The target is a bacterial tRNA pseudouridine synthase A.

Target sequence: MRTVPHRLLLAYRGEDFHGWQRQDPDPTVQLALEKAFQKIFNQPVAVAGSGRTDRGVHALGQVASCEIPPLHPPATLVRALNFHLPAGVRVLSVRREKPGFHARFSTKGKSYLYRIANTDPLHPLEIGRAWHVPRPLDLPSLRKAAKILSGKHDFAAFTSNPGYERKSTVRNIRSIRIMKKKGGILELTFEGDGFLYRMVRNLVGALVKVGQGRLTPVELKKILRSRSRSTAPPTAPAEGLYLANVRY

Starting minibinder sequence: MDDDDPESAGPAEILQLAIAIARGVKSAKEAIHLFNKSVKKQRLNVSKSDYKEFIKAIKKVLQ

Computed backbone of the complex, before any changes:
């Protein structure tokens, strides 16, 4: 039977999963989806994500794709998949795509959201939803640092070793927006064409150091130019990171 | 691992791409052309042995 690509829009809470990438028997988002498809189709269905998310990272708008027969209306497939999924992941929509669509290889860019609870105490409804940084961050310094990191740079200083060969560590961050929200929440939105392994969380780690006065914007620029991860600040926690949107 | 890079794609994911392309066209020649174009454009890491397997899979779909 002929199959066509189906595009799935997904949301999930990171604390329920050991990341996106299936590593049996660990509870991963990919495993949960593939189990749900197995229940519906009585055969294995491989599910590809637009990108991986580490353990504890959330998604507002992860995209996945799979090749299945076009036998079910998209809305029916949404309901059937969600019936078989744990509460921590939901299919928000399904659409059929043109031949050749692949959630990973068709991407043109992504946005990530990082949430910081810059208040003391941490509001209990923000537990697991934002990185608690109780002391006030200096917003002018954060905005200056965000401008330094925006644009096209070699981000080797802000990526971890991924265990595979990369042909380039040059990436383009189209924008880093910083918004102060109610309840002492800071939202950092990273818009870019593609991000290296742990790049957003490493950049947030550095931005927070600047906001704390423990790293100057000049020193941050020096780290960026060094292309050395060893001089860069520690990685920000997964619990503040959300894969927000994927562009095609 | 939280990365977006096409270079992180393993053989299984690239095989999925090859099959998806093959199912969207009528000839193996066209599918191989589109696959090769995608490998170059996306900077995919493809070994010679894996490439042979991907081409074999394309031909099987279009047989």
């Amino acid at each position: 039977m002929r199959t066509v690509p189906h595009r799935l829009l997904l949301a999930y809470r990171g604390e329920d999963f050991h990341g996106w990438q299936r590593q049996d028997p660990d509870p991963t988002v990919q495993l949960a989806l593939e189990k749900a498809f197995q229940k519906i189709f009585n055969q294995p269905v491989a599910v590809a994500g637009s990108g991986r998310t580490d353990r504890g990272v959330h998604a507002l708008g992860q995209v996945a794709s799979c090749e299945i027969p076009p036998l079910h209306p998209p809305a029916t497939l949404v309901r059937a998949l969600n019936f078989h999924l744990p509460a921590g992941v939901r299919v928000l929509s399904v659409r059929r795509e043109k031949p050749g669509f692949h959630a990973r290889f068709s991407t043109k860019g992504k946005s990530y959201l990082y949430r910081i609870a810059n208040t003391d105490p941490l509001h209990p409804l923000e537990i697991g939803r934002a990185w608690h940084v109780p002391r006030p961050l200096d917003l002018p310094s954060l905005r200056k640092a965000a401008k330094i990191l925006s644009g096209k740079h070699d981000f080797a200083a802000f990526t971890s070793n991924p265990g595979y060969e990369r042909k380039s560590t040059v990436r383009n961050i189209r924008s880093i927006r910083i918004m102060k929200k109610k309840g002492g929440i800071l939202e950092l939105t990273f818009e870019g064409d593609g991000f290296l392994y742990r790049m957003v969380r490493n950049l947030v780690g550095a931005l927070v150091k600047v906001g704390q006065g423990r790293l100057t914007p000049v020193e941050l620029k020096k780290i960026l130019r060094s292309r050395s991860r060893s001089t860069a600040p520690p990685t920000a926690p997964a619990e503040g990171l959300y894969l927000a949107n994927v562009r095609y | 691992m939280d990365d977006d890079d096409p270079e992180s794609a393993g053989p299984a994911e690239i095989l999925q791409l090859a099959i998806a392309i093959a199912r969207g066209v009528k000839s193996a020649k066209e599918a191989i052309h589109l696959f090769n174009k995608s490998v170059k454009k996306q900077r995919l890491n493809v070994s010679k042995s894996d490439y042979k397997e991907f081409i074999k899979a394309i031909k099987k779909v279009l047989q």

All structures and binding effects described here are predicted by computation, and none has been measured.

What happens if the binder takes D4N and R23M together? Its loop residue D4 forms a salt bridge with target K110 and hydrogen bonds with Y112 and F195, while R23, in the first helix, hydrogen-bonds to target T3. The variant ranks worse than the starting design, which remains the reference for comparison. It cannot be placed reliably on the target. Losing the salt bridge could matter, but so could losing the arginine.

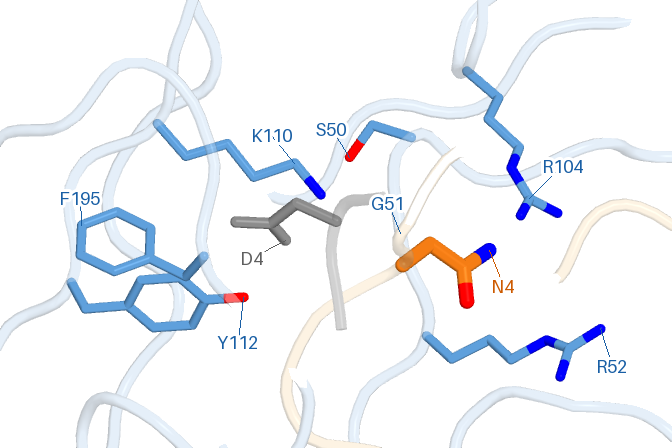
D4N near target R52, K110, Y112 and F195, with the old side chain gray, the new one orange and target residues blue. Each close-up shows one of several predicted models, with close polar atoms joined by dashes; a bond that most other predictions lack is treated as absent in the text.

What does M1I do at the binder's tip? M1 lies against target P162, Y164 and Y197, and its backbone hydrogen-bonds to T53 and D54. Predicted affinity is about the same, and the reference stays. The variant's pose is uncertain, though one hydrophobic side chain may simply stand in for another here.

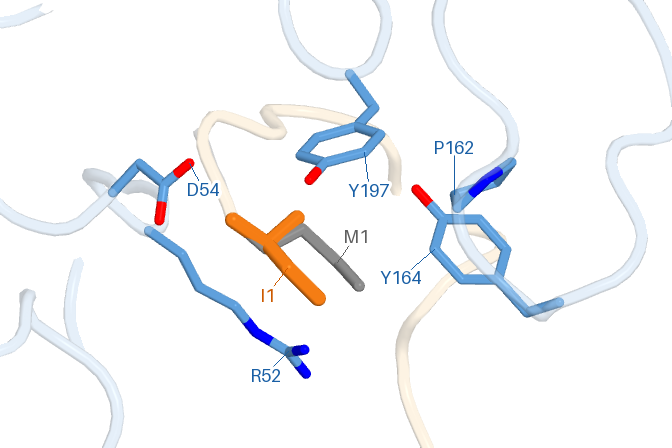
M1I with target P162, Y164 and Y197.

How does the first helix respond to L17V? Binder L17 rests on target F105. This variant is a poorer predicted binder, with no dependable pose. Valine is shorter and less suited to a helix, so it may struggle to reach the aromatic ring.

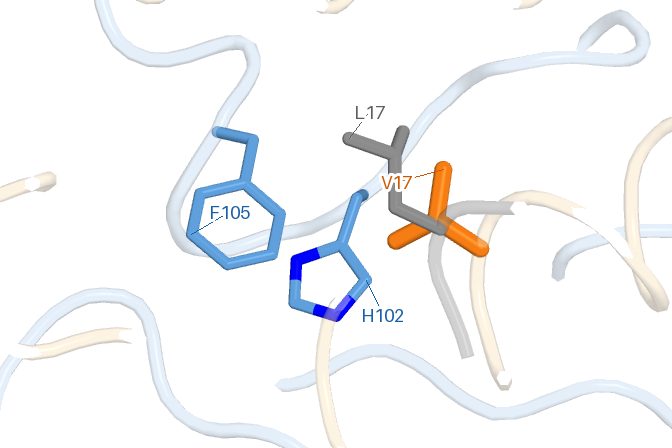
L17V beside target H102 and F105.

What about D3K with D5Y in the binder's opening loop? D3 forms a salt bridge with target R104, and D5 forms one with R171. The pair underperforms in silico, and its placement is unresolved. Removing acids and adding a lysine plausibly suits this arginine-rich surface poorly, although the mutations cannot be judged separately.

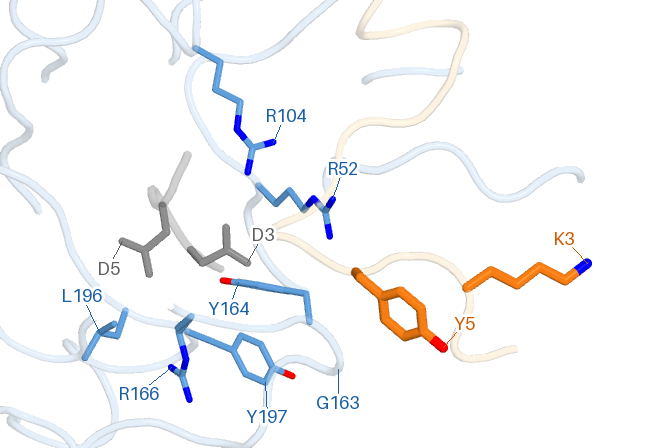
D3K and D5Y laid onto the earlier design's pose, near target R52, R104, Y164 and L196.

How does A9L fare further along that loop? The binder's A9 sits against target F105. Predicted affinity falls. No trustworthy pose emerges, but a space that fits a methyl group may be too tight for leucine.

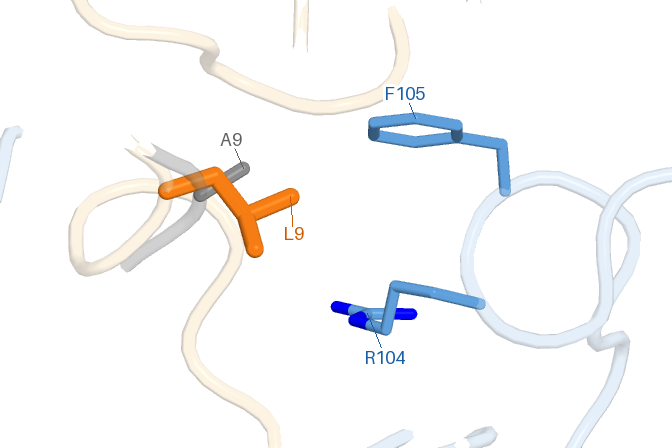
A9L next to target R104 and F105.

What follows from I14E and Q16R in the binder's first helix? I14 has no lasting contact with the target, and Q16 only grazes target A46, A48 and H102. The variant is expected to be a weaker binder. Its pose is unclear, and the old contacts do not explain the loss. A charge in place of isoleucine might disturb the binder's own fold.

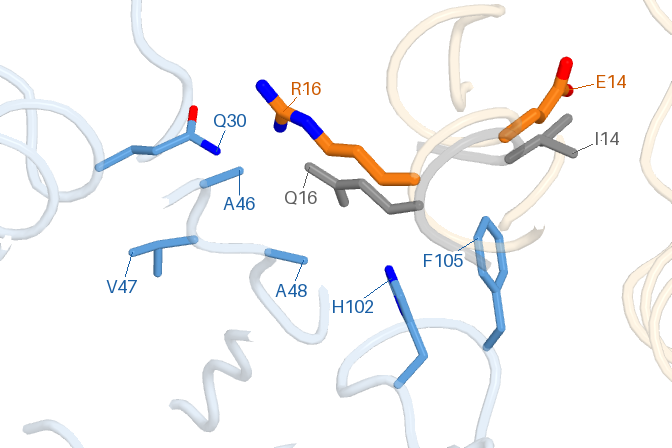
I14E and Q16R, with target A46, A48, H102 and F105.

What comes of combining L17F and Q42Y? Both binder residues touch target F105, and Q42, in the second helix, also hydrogen-bonds to its backbone. Predicted affinity rises sharply, and this variant becomes the reference. In a shifted pose, F17 lies against target G100, H102 and F105. Y42 meets F105 and S106, and hydrogen-bonds to S106 and the backbone of G100. The rings probably cover this loop more fully while the tyrosine hydroxyl helps anchor them, but the credit belongs to the pair.

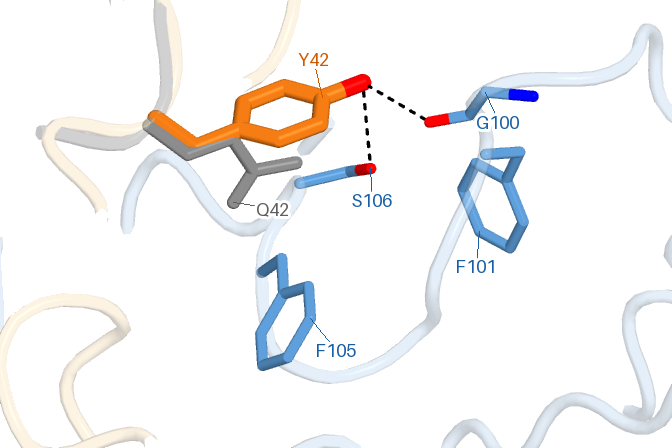
Q42Y with target G100, F105 and S106, the old binder laid onto the new pose.

Where do A9W and Y42L take this reference? Binder A9 touches target F105, and Y42 makes the packing and hydrogen bonds just described. The variant ranks far worse and has no reliable pose. Tryptophan may crowd position 9, as leucine may have, while leucine at 42 offers neither ring nor hydroxyl. Either could contribute.

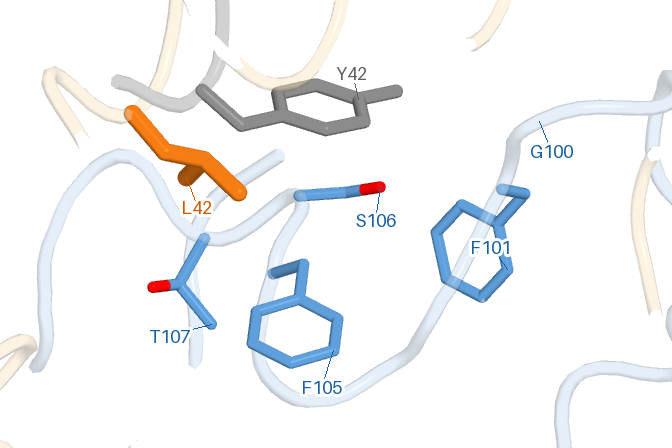
Y42L beside target G100, F105 and S106.

How do D3P and S8Q affect the opening loop? In the current pose, binder D3 forms salt bridges with target R166 and R171 and touches Y164 and L196, while S8 hydrogen-bonds to R104. The variant performs about equally in silico, so the reference is kept. P3 rests on target R52, Q8 brushes the stretch from Y164 to K167, and binder D4 trades its salt bridge with R52 for one with K110. The loop seems able to rearrange among basic partners at little net cost.

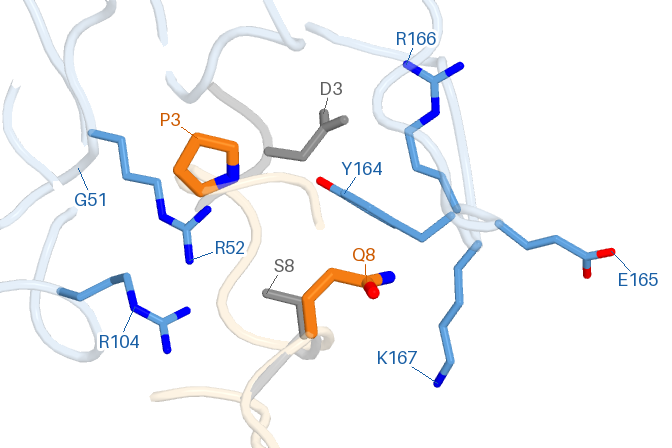
D3P and S8Q, with target R52, R104, Y164 and R166.

What is the effect of G10A with L34I? Binder G10, just before the first helix, makes no steady contact, and L34, in the second helix, lies on target P99. The variant outperforms the reference in silico and replaces it. A10 still has no steady partner and I34 still meets P99, while binder D3 and S8 lose hydrogen bonds to target Y164 and R104. The contacts therefore do not explain the gain. Alanine may stiffen the backbone, or isoleucine may fit more closely.

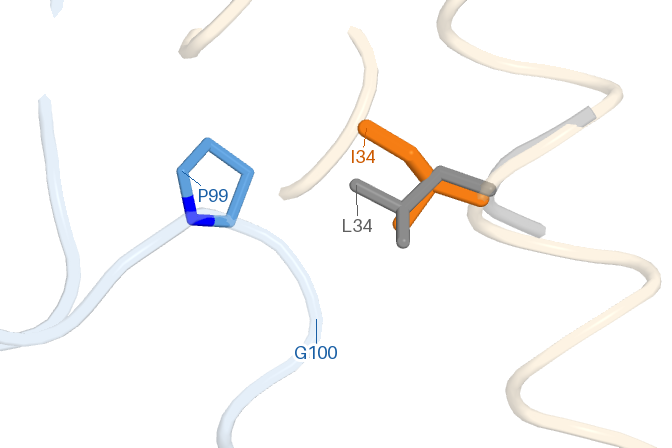
L34I near target P99 and G100.

What does G24A do at the end of the first helix? Binder G24 has only glancing contact with target R2, T3 and P99. The variant is a better predicted binder and becomes the reference. A24 packs against P99, and its backbone hydrogen-bonds to R2. The added methyl group likely fills a small gap and steadies the helix end.

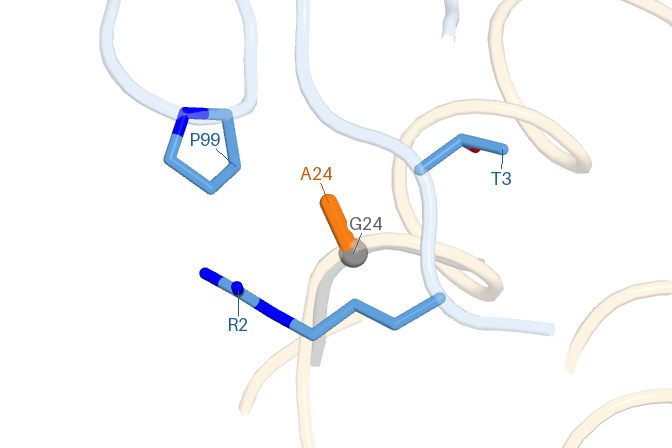
G24A with target R2, T3 and P99.

Suppose R23G is paired with Y42F: what then? Binder R23 now shares a backbone hydrogen bond with target T3, and Y42 hydrogen-bonds to G100 and S106. Predicted affinity drops steeply. The pose shifts, G23 loses the bond to T3, and F42 retains only its packing on F105. Both the missing hydroxyl and a more flexible helix are plausible causes.

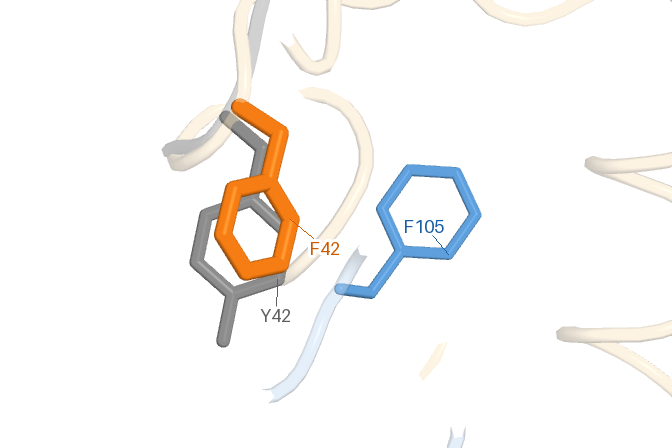
Y42F and target F105, the old binder laid onto the new pose.

And how does S8F fare? By now, the binder's S8 only skims target R104. The variant is expected to be a much weaker binder. F8 lies against target K167, a new contact that does not explain the loss. A bulky, nonpolar ring may be awkward in a loop facing such charged surroundings.

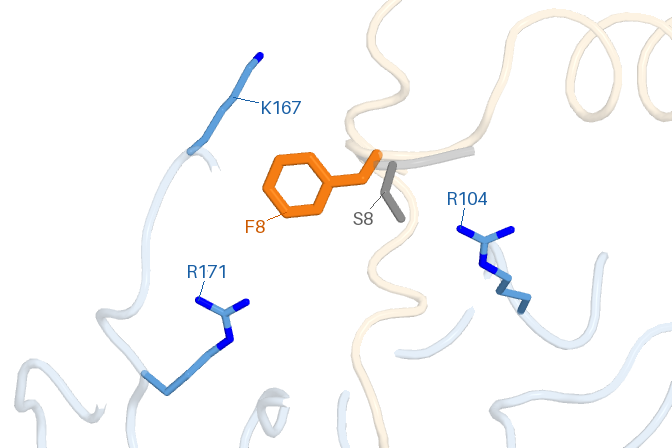
S8F among target R104, K167 and R171.

What difference does I34V make? Binder I34 rests on target P99. The variant ranks worse. V34 still touches P99, and binder Y42 gains packing on G100, so no contact is obviously missing. The shorter side chain probably fills the space less completely.

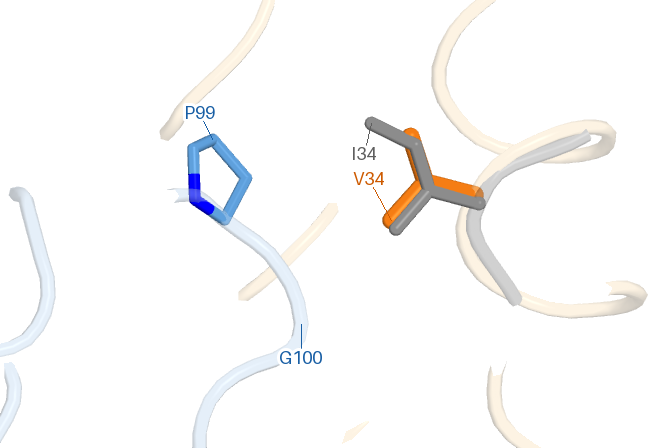
I34V beside target P99 and G100.

What happens with R23L and I34L? The binder's R23 backbone pairs with target T3, and I34 contacts P99. This is a far poorer predicted binder. L23 keeps the backbone bond and L34 keeps the packing, so the contacts offer little explanation. Arginine's side chain may matter, perhaps through attraction to target E67 in the same region, but the return to leucine at 34 could also be costly.

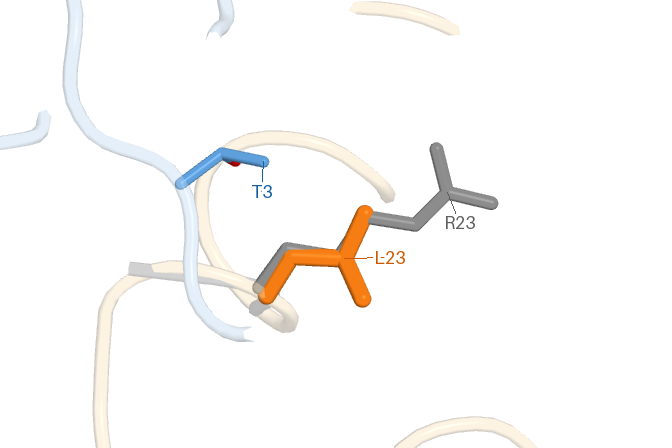
R23L with target T3.

What if the same positions take R23F and I34W? Again, the binder residues being replaced meet target T3 and P99. The variant underperforms badly in silico. The pose shifts, F23 loses the bond to T3 and only brushes it along with R2, E67 and P99, and W34 merely grazes G100. The large rings may prevent this end of the binder from seating closely.

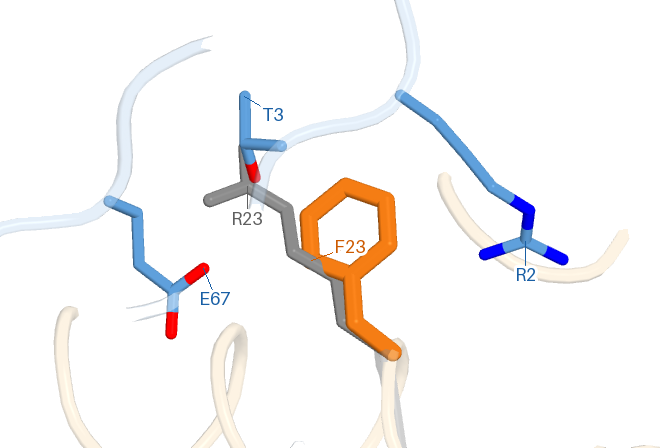
R23F with target R2, T3 and E67, the old binder laid onto the new pose.

How do A20D and I34F play out? Binder A20, in the first helix, touches target E67, and I34 sits on P99. Predicted affinity falls a long way. D20 brings a negative charge up against E67, while F34 still contacts P99. Repulsion between the acids is a likely cause, though the larger side chain at 34 may share the responsibility.

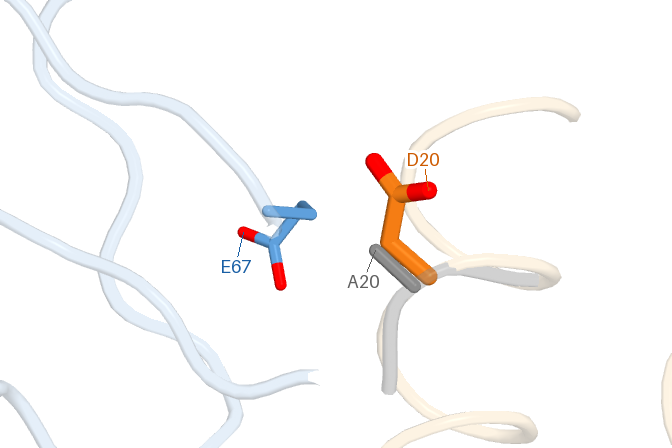
A20D next to target E67.

The best design overall carries G10A, L17F, G24A, L34I and Q42Y. It ranks far better than the start and has a confidently modelled interface.

Final sequence: MDDDDPESAAPAEILQFAIAIARAVKSAKEAIHIFNKSVKKYRLNVSKSDYKEFIKAIKKVLQ

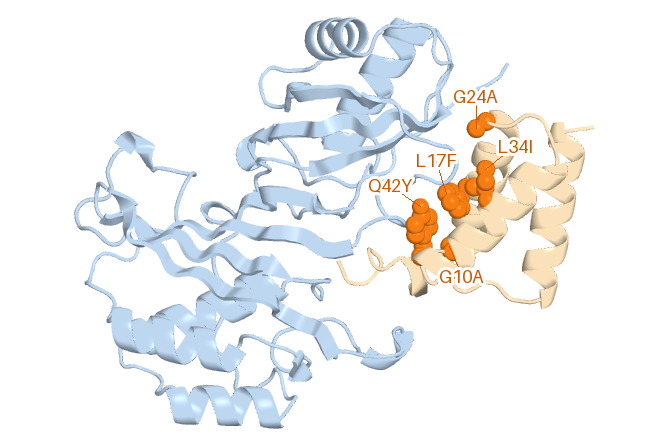
The final complex, with the target pale blue, the binder pale orange and the side chains changed from the start as orange spheres.

So what does this target want from a binder? The predictions favor close coverage of the target loop from P99 to S106, especially F105. Binder F17 and Y42 provide it with aromatic rings, supported by P6, A9 and L44, and the tyrosine can also hydrogen-bond to G100 and S106. Those rings arrived together, so their separate worth is uncertain. Around target P99, the predictions favor modest hydrophobic side chains: alanine at binder position 24 and isoleucine at 34, alongside V25. Alanine at 10 accompanied a gain without a steady target contact.

The models also pair binder acids with target arginines: D4 with R52, D5 with R171 and E13 with R104. Positions 1 and 3 appear more tolerant. Binder R23, whose backbone bonds to target T3, is worth keeping, since every variant that replaced it ranked worse, though each carried another mutation.

The predictions argue against bulky hydrophobic residues at binder positions 8 and 9, and against shrinking 17 or 34 to valine. With less certainty, because the mutations came in pairs, they also discourage aromatic rings at 34, replacing the tyrosine at 42, making the opening loop much less acidic, and placing an acid at 20 opposite target E67.